Engineer: The target is a DUF98 domain-containing protein from Herminiimonas sp., or possibly one domain of it. The site is a largely hydrophobic helical patch bordered by polar loops, and the binder is a 75-residue minibinder.

Target sequence: MPNHPRNAPLRLEPQTDDTLTLFQKILLATDGTVTELLSLYTGQPIAARKIAAERDASTSPVMQRTVLLEGPDGTPYLHAASRFVFALFSPAIQRDLVETDLPIGLLWRREKLEMHREIIGCTRVADAQIAALLQVAPATLLLSRSYRIIHGGQELGTICETFSPTVLR

Starting binder: SPPPFTPEEAAFMIRLGRLLLAAVRRAKARGINLDLARRLFREFMEEMRERGKGIDEESRRSYESLRREAEEALN

Predicted structure:
């Protein structure tokens, strides 16, 4: 794929930004799952589809993966890019991540572990690669939030969730 | 001025308000600052005032119950 320069992200404060709809503010601020909000918005079940995953537990402490949250007809609503510090996970979770295709969120819930989200910030960003994946124009100004995943006071990783304000209103 | 809610939009807004209230109650139990939640509910009530005129009676009762519960939760 050709490299496209990414415009510098424009920081936004959802609570004071009058150009955002109420739904968009809630998507950017929620401490719950965005999947539930997307299902509410669309009236349809929402599923994650992995579009990229890079794991090399033997040589890298970091696991990276990218998913699209999609409706049943394949309409993409949200791009989620995550980066986890693999070595900080328990040996049982590490083994499951290597030996199974189970999503990390499911593994975390199955082990009954509490995970805290800490918002890093929210931005407006033009990103042609993400725009293409979300099936919107390359110059679309997307809404994005990033957060840390915390367990036991330790940062296990970060997630960046990006969506189109022209699709999710 | 924005158009009145359709029945589907009104139902969505009420369910969205319920999800927000549930999140507020969790945050309150944890002692987390509620300023964002107060602002989001104020905006929610403003939209219901502006676009919720003429919604069906079931939706109106649901909204009024939600509004009272939110006022109690947010002080």
């Amino acid at each position: 794929m050709p490299n496209h320069p990414r415009n510098a992200p424009l920081r936004l404060e959802p609570q004071t930004d009058d150009t955002l709809t109420l739904f968009q503010k809630i998507l950017l601020a929620t401490d719950g799952t965005v999947t539930e909000l997307l299902s509410l918005y669309t009236g349809q079940p929402i599923a994650a589809r992995k579009i990229a995953a890079e794991r090399d537990a033997s040589t890298s402490p970091v696991m990276q993966r990218t998913v699209l949250l999609e409706g049943p007809d394949g309409t993409p609503y949200l791009h989620a890019a995550s980066r986890f510090v693999f070595a900080l996970f328990s040996p049982a979770i590490q083994r499951d991540l290597v030996e199974t295709d189970l999503p990390i969120g499911l593994l975390w819930r199955r082990e009954k572990l509490e995970m805290h989200r800490e918002i890093i910030g929210c931005t407006r960003v033009a990103d042609a690669q993400i725009a293409a994946l979300l099936q919107v124009a390359p110059a679309t100004l997307l809404l994005s939030r990033s957060y840390r995943i915390i367990h036991g006071g330790q940062e296990l990783g970060t997630i960046c969730e990006t969506f189109s304000p022209t699709v999710l209103r | 001025s924005p158009p009145p809610f359709t029945p589907e939009e009104a139902a969505f807004m009420i369910r969205l308000g319920r999800l927000l209230l549930a999140a507020v109650r969790r945050a309150k139990a944890r002692g987390i600052n509620l300023d964002l939640a107060r602002r989001l509910f104020r905006e929610f009530m403003e939209e219901m005032r502006e676009r919720g005129k003429g919604i069906d009676e079931e939706s109106r009762r649901s909204y009024e119950s939600l509004r009272r519960e939110a006022e109690e939760a947010l002080n």

Analyst: All structures and outcomes here are computed, and none is measured. The starting binder, our first template, uses Phe12, Leu16 and Leu19 on its first helix to cover target Phe23, Ile26, Leu40 and Tyr41. Its second helix meets target Gln15, Leu22, Lys25 and Ile26.

Engineer: Should binder arginine 39 to glutamate be considered a gain-of-binding mutation?

Analyst: No, it is predicted to lose binding. Arg39 rests against target Gln15, and the mutant has no reliable pose. Target Asp17 and Asp18 lie nearby and may repel a glutamate.

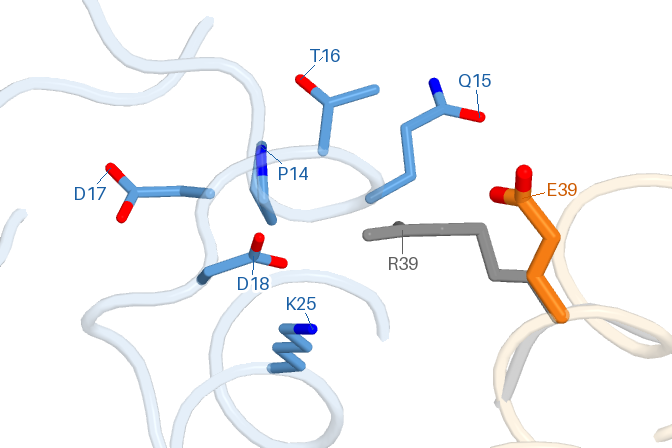
Arginine 39 to glutamate, overlaid on the template's pose near target Gln15, with the old side chain gray, the new one orange and target residues blue. Dashes in these pictures mark polar contacts in a single prediction; the text goes by what most predictions agree on, which may be fewer bonds.

Engineer: Gain, loss or no change from arginine 15 to isoleucine?

Analyst: A large predicted loss. Binder Arg15 only grazes target Leu40, yet the mutant cannot be placed with confidence. So light a contact doesn't explain the drop.

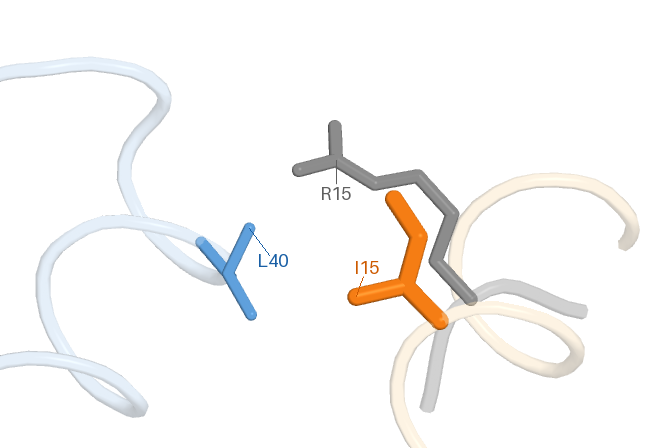
Arginine 15 to isoleucine, beside target Leu40.

Engineer: Is the arginine 26 to methionine mutant an improvement over the template?

Analyst: No, it's a big step backward in predicted binding, with an uncertain pose. Binder Arg26 has no persistent target contact, so the cause is unclear.

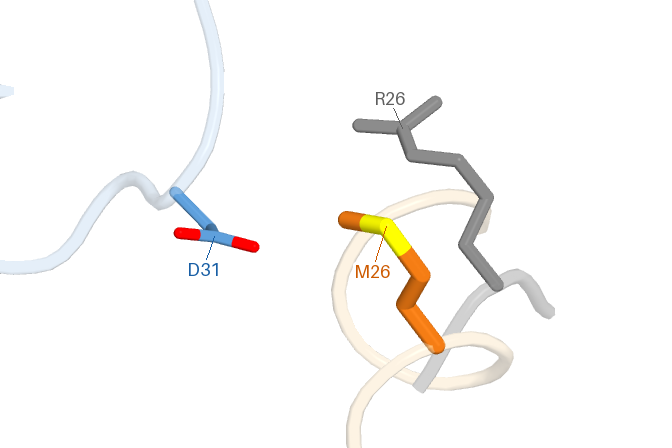
Arginine 26 to methionine, near target Asp31.

Engineer: Does pairing phenylalanine 12 to leucine with leucine 40 to phenylalanine gain binding?

Analyst: No, predicted binding falls sharply. Binder Phe12 lies against target Phe23 and Tyr41, and binder Leu40 against target Leu22 and Ile26. The mutant finds no dependable pose. Shrinking one hydrophobic side chain or enlarging the other could spoil the fit.

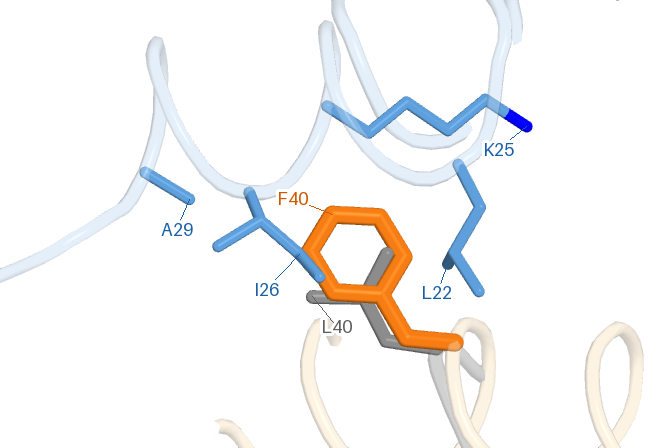
Leucine 40 to phenylalanine, by target Leu22 and Ile26.

Engineer: Gain, loss or no change from arginine 30 to proline?

Analyst: A predicted loss, with the pose in doubt. Binder Arg30 just brushes target Asp31. Proline removes a positive charge near that acid and may also distort the first helix.

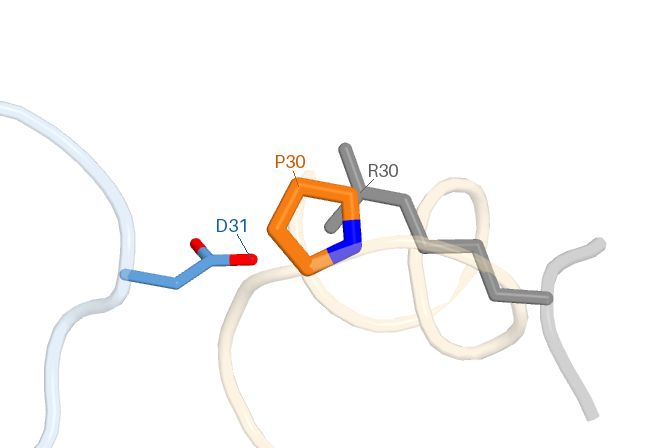
Arginine 30 to proline, overlaid on the template's pose near target Asp31.

Engineer: Does glutamate 43 to glycine improve on the template?

Analyst: No, it is predicted to be far worse. Binder Glu43 packs and forms a salt bridge with target Lys25, while the mutant has no convincing placement. Glycine offers no side chain and may loosen the second helix.

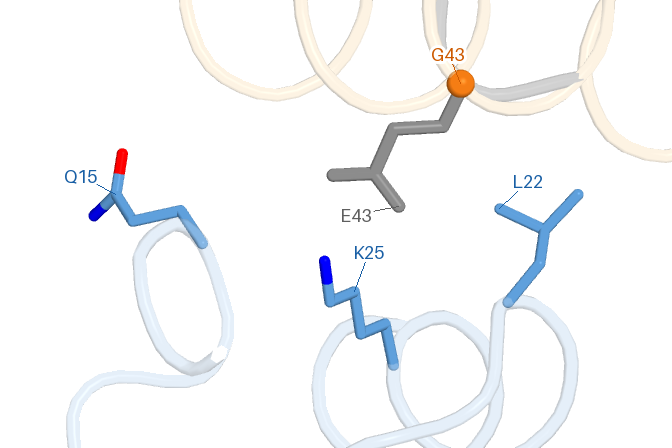
Glutamate 43 to glycine, overlaid on the template's pose near target Lys25.

Engineer: Should leucine 40 to tryptophan count as a gain?

Analyst: No, it loses predicted binding, and its pose is unsettled. Binder Leu40 fits against target Leu22 and Ile26, where the larger ring system is probably too bulky.

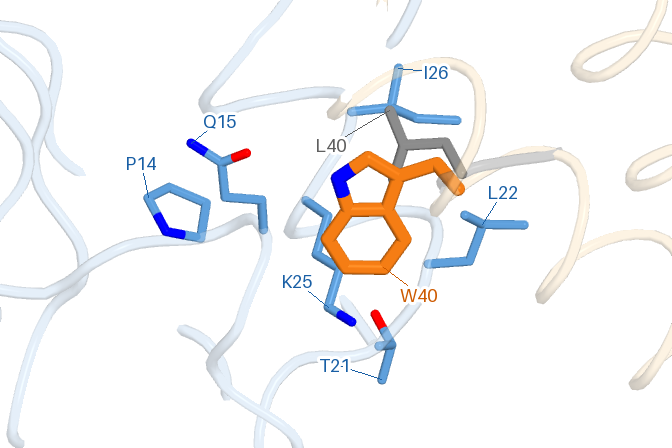
Leucine 40 to tryptophan, overlaid on the template's pose by target Leu22 and Ile26.

Engineer: Gain, loss or no change from arginine 15 to lysine?

Analyst: Essentially no predicted change, so the template stays. Binder Lys15 lies against target Leu40, which arginine only grazes. Set beside the isoleucine result, this suggests the position suits a long, positively charged side chain.

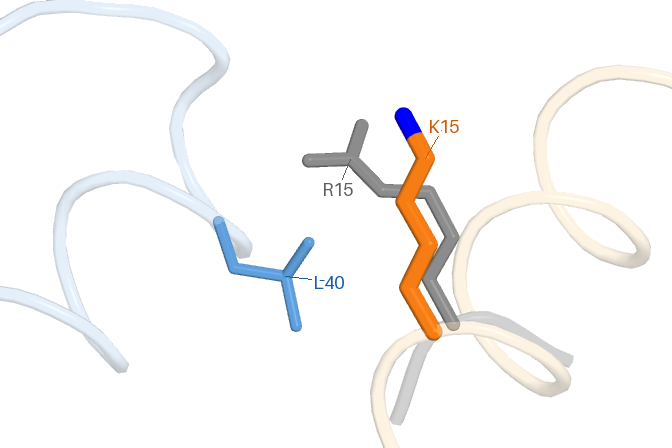
Arginine 15 to lysine, beside target Leu40.

Engineer: Is the isoleucine 32 to arginine mutant an improvement?

Analyst: Yes, a predicted improvement, and it becomes the template. Ile32, in a binder loop, has no lasting target contact, whereas arginine forms a salt bridge with target Asp31. That pairing seems to outweigh binder Leu16 slipping off target Phe23.

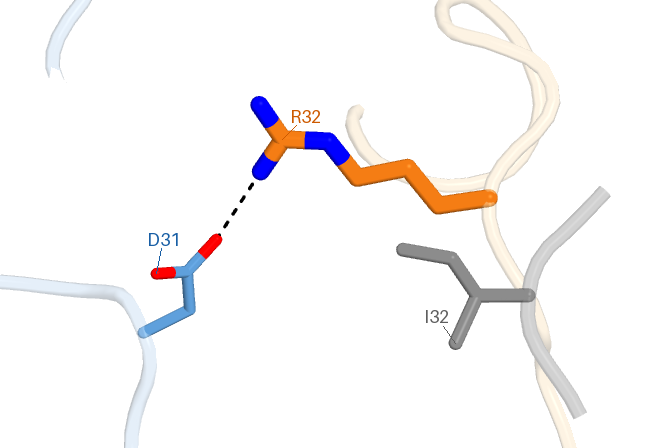
Isoleucine 32 to arginine, near target Asp31.

Engineer: Do arginine 30 to isoleucine and leucine 40 to glycine together gain binding?

Analyst: No, they bring a heavy predicted loss and no trustworthy pose. In this template, binder Arg30 pairs with target Glu114, and binder Leu40 touches target Ile26. A charge and a hydrophobic contact go together, so neither can be singled out.

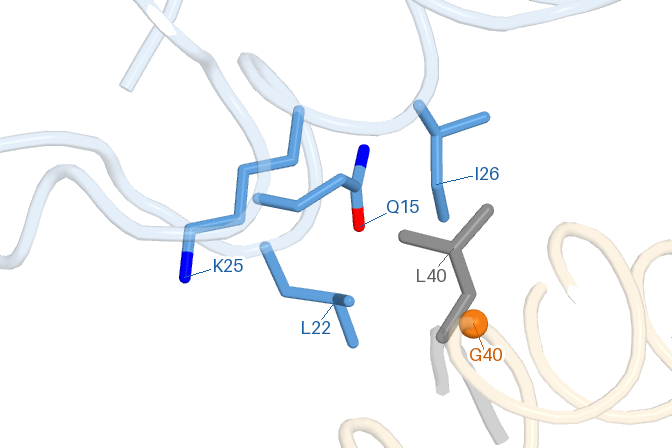
Leucine 40 to glycine, overlaid on the template's pose near target Ile26.

Engineer: Gain, loss or no change from leucine 19 to tyrosine?

Analyst: A large predicted gain, making this the template. Binder Leu19 reaches only target Leu40. Tyrosine also covers target Ile26, Glu36 and Leu37 and hydrogen-bonds to Thr30, so a ring with a polar tip appears to suit this hydrophobic surface and its polar edge. Binder Arg15 gains a hydrogen bond to the backbone of target Leu40, and binder Leu16 leaves that residue and regains target Phe23.

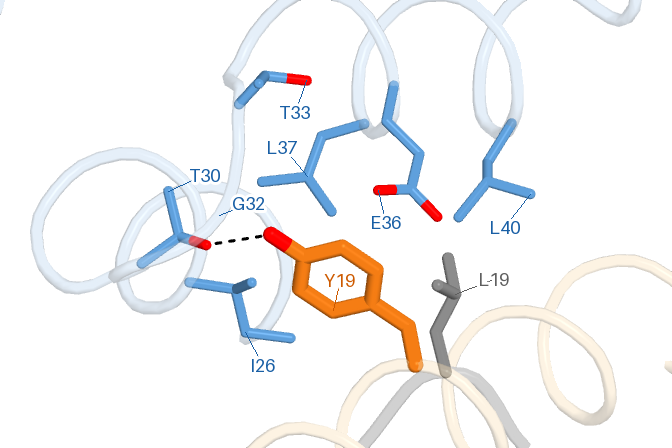
Leucine 19 to tyrosine, among target Ile26, Thr30, Glu36, Leu37 and Leu40.

Engineer: Is leucine 16 to isoleucine with glutamate 43 to glycine an improvement?

Analyst: No, a predicted step backward. Binder Leu16 spans target Leu22, Phe23 and Ile26, but isoleucine keeps only Phe23. Gly43 gives up the salt bridge to target Lys25 and merely skims target Leu22. Either could hurt, even though binder Arg32 recovers its pairing with target Asp31.

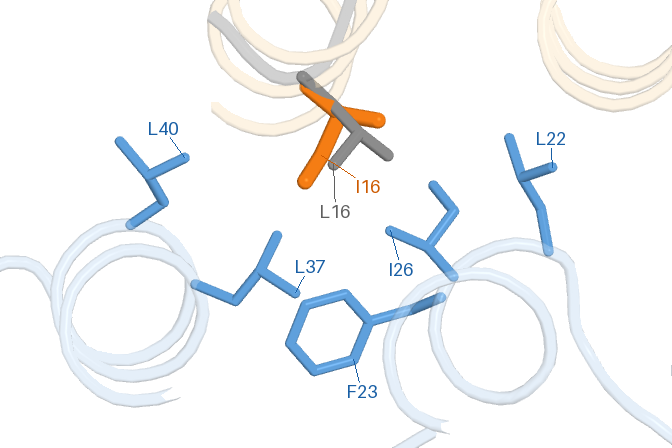
Leucine 16 to isoleucine, by target Leu22, Phe23 and Ile26.

Engineer: Should tyrosine 19 to valine with arginine 26 to histidine be considered a gain?

Analyst: No, predicted binding drops steeply. Binder Val19 retains target Leu37 and Leu40 but loses Ile26, Glu36 and the Thr30 hydrogen bond. Binder His26 lacks arginine's faint contact with target Asp31 and Gly32. Losing tyrosine looks more costly, though this pair can't establish that.

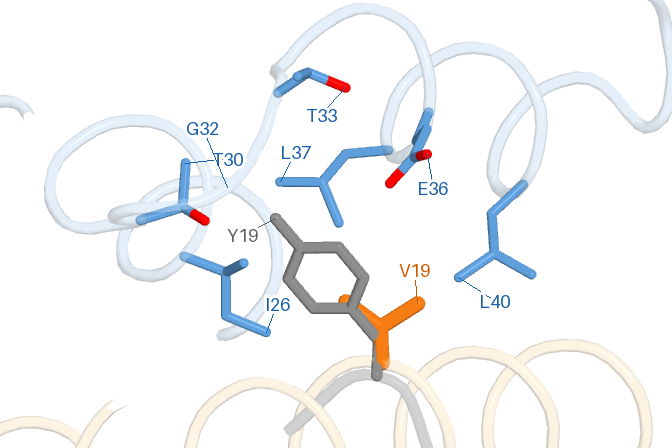
Tyrosine 19 to valine, among target Ile26, Thr30, Leu37 and Leu40.

Engineer: Gain, loss or no change from alanine 23 to glutamate with leucine 36 to isoleucine?

Analyst: A predicted gain, and both mutations enter the template. Binder Ala23 has no stable target contact, while glutamate packs against target Thr30 and hydrogen-bonds to it and to the backbone of Asp31 and Gly32. Binder Ile36 touches target Gln15 and Ala29 more lightly than leucine does. A carboxylate suits a loop's hydrogen-bond donors, which may explain the gain, but neither mutation appears alone.

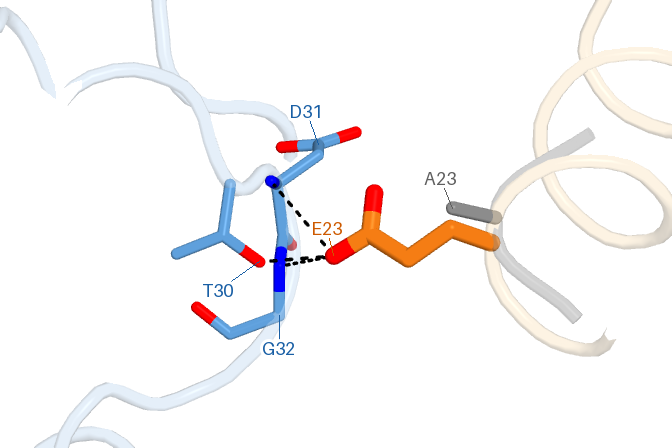
Alanine 23 to glutamate, by target Thr30, Asp31 and Gly32.

Engineer: Is the tyrosine 19 to isoleucine mutant an improvement?

Analyst: No, it is predicted to be much worse. Like valine, binder Ile19 holds target Leu37 and Leu40 but misses Ile26, Thr30 and Glu36. Binder Phe12 also leaves target Phe23, and binder Arg15 loses its backbone hydrogen bond. New contacts elsewhere don't compensate, suggesting that tyrosine's reach and hydroxyl matter beyond simple hydrophobicity.

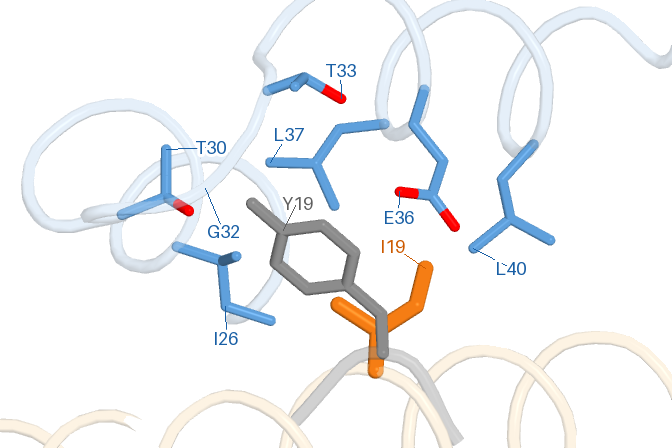
Tyrosine 19 to isoleucine, among target Ile26, Thr30, Leu37 and Leu40.

Engineer: Does arginine 32 to histidine with glutamate 43 to glutamine gain binding?

Analyst: No, predicted binding is neutral, and neither is kept. Binder Arg32 now packs and hydrogen-bonds with target His116, and histidine retains only the packing. Binder Gln43 trades the salt bridge to target Lys25 for hydrogen bonds to target Gln15. Binder Asn33 replaces Arg30 as a partner for target Asp31, among other shifts. These polar contacts seem exchangeable.

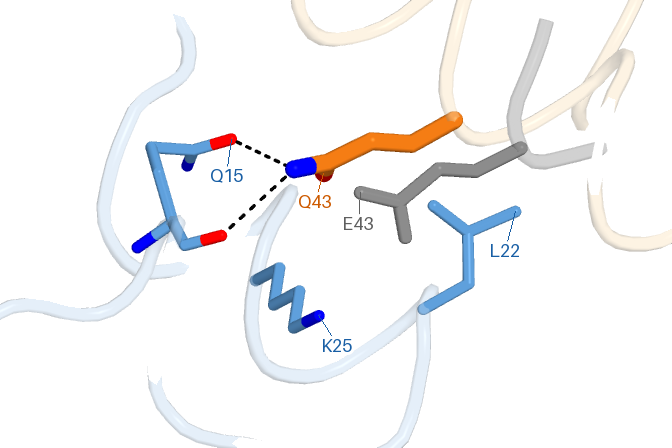
Glutamate 43 to glutamine, near target Gln15 and Lys25.

Engineer: Gain, loss or no change from leucine 16 to phenylalanine?

Analyst: No real predicted change, so leucine stays. Binder Phe16 adds target Leu22 and Leu40 to leucine's contacts with Phe23 and Ile26. However, binder Phe12 loses target Phe23, and binder Arg15 stops packing against target Leu40. The ring may simply take over surface its neighbors already cover.

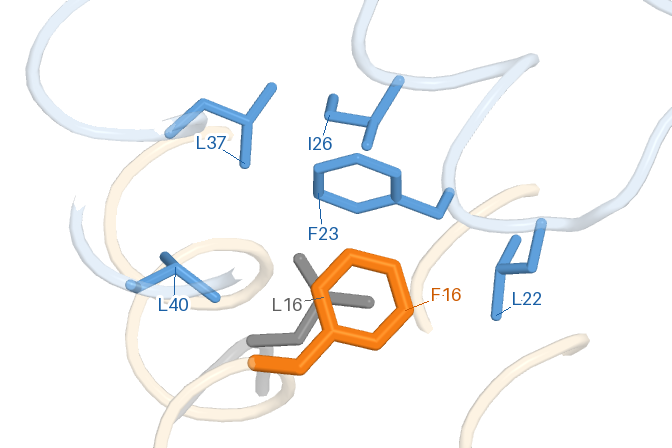
Leucine 16 to phenylalanine, among target Leu22, Phe23, Ile26 and Leu40.

Engineer: Is leucine 20 to lysine with glutamate 47 to asparagine an improvement?

Analyst: No, it's a predicted step backward. Binder Leu20's packing against target Ile26 disappears, as does binder Glu47's slight touch on target Leu22. Binder Tyr19 also stops packing against target Thr30. Lysine probably suits hydrophobic Ile26 poorly, but the two effects can't be separated.

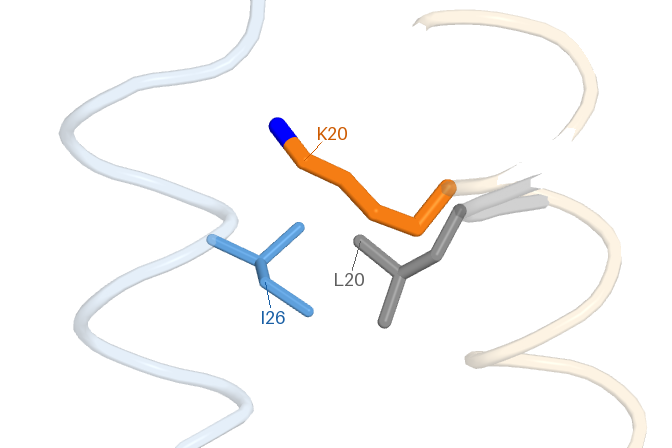
Leucine 20 to lysine, near target Ile26.

Engineer: Which design comes out best overall?

Analyst: The template carrying isoleucine 32 to arginine, leucine 19 to tyrosine, alanine 23 to glutamate and leucine 36 to isoleucine. It is predicted to bind far better than the start, with a confidently modelled interface.

Final binder: SPPPFTPEEAAFMIRLGRYLLAEVRRAKARGRNLDIARRLFREFMEEMRERGKGIDEESRRSYESLRREAEEALN

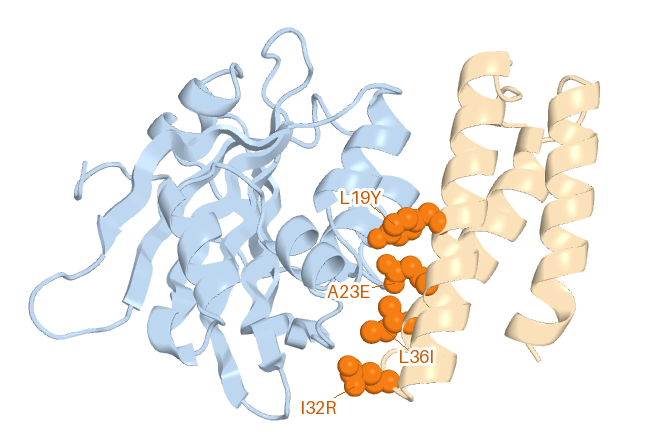
The final complex, with the target pale blue, the binder pale orange and side chains that differ from the start as orange spheres.

Engineer: What does this target want from a binder?

Analyst: The predictions favor a hydrophobic center with a polar rim. Binder Tyr19 has the clearest support, reaching across target Ile26, Leu37 and Leu40 to hydrogen-bond with Thr30. Around it, they favor binder Phe12 against target Phe23 and Tyr41, leucine or phenylalanine at 16, and leucines at 20 and 40 against target Ile26.

At the rim, they favor arginine or lysine at binder position 15, Glu23 against the target's Thr30 loop, arginines at 30 and 32 near target Asp31 and His116, and a polar side chain at 43 for target Lys25 or Gln15.

They disfavor isoleucine at binder positions 15 and 19, methionine at 26, proline at 30, glutamate at 39, tryptophan at 40 and glycine at 43. Valine at 19, isoleucine at 16, lysine at 20 and glycine or phenylalanine at 40 also look unfavorable, although each appears only alongside another mutation.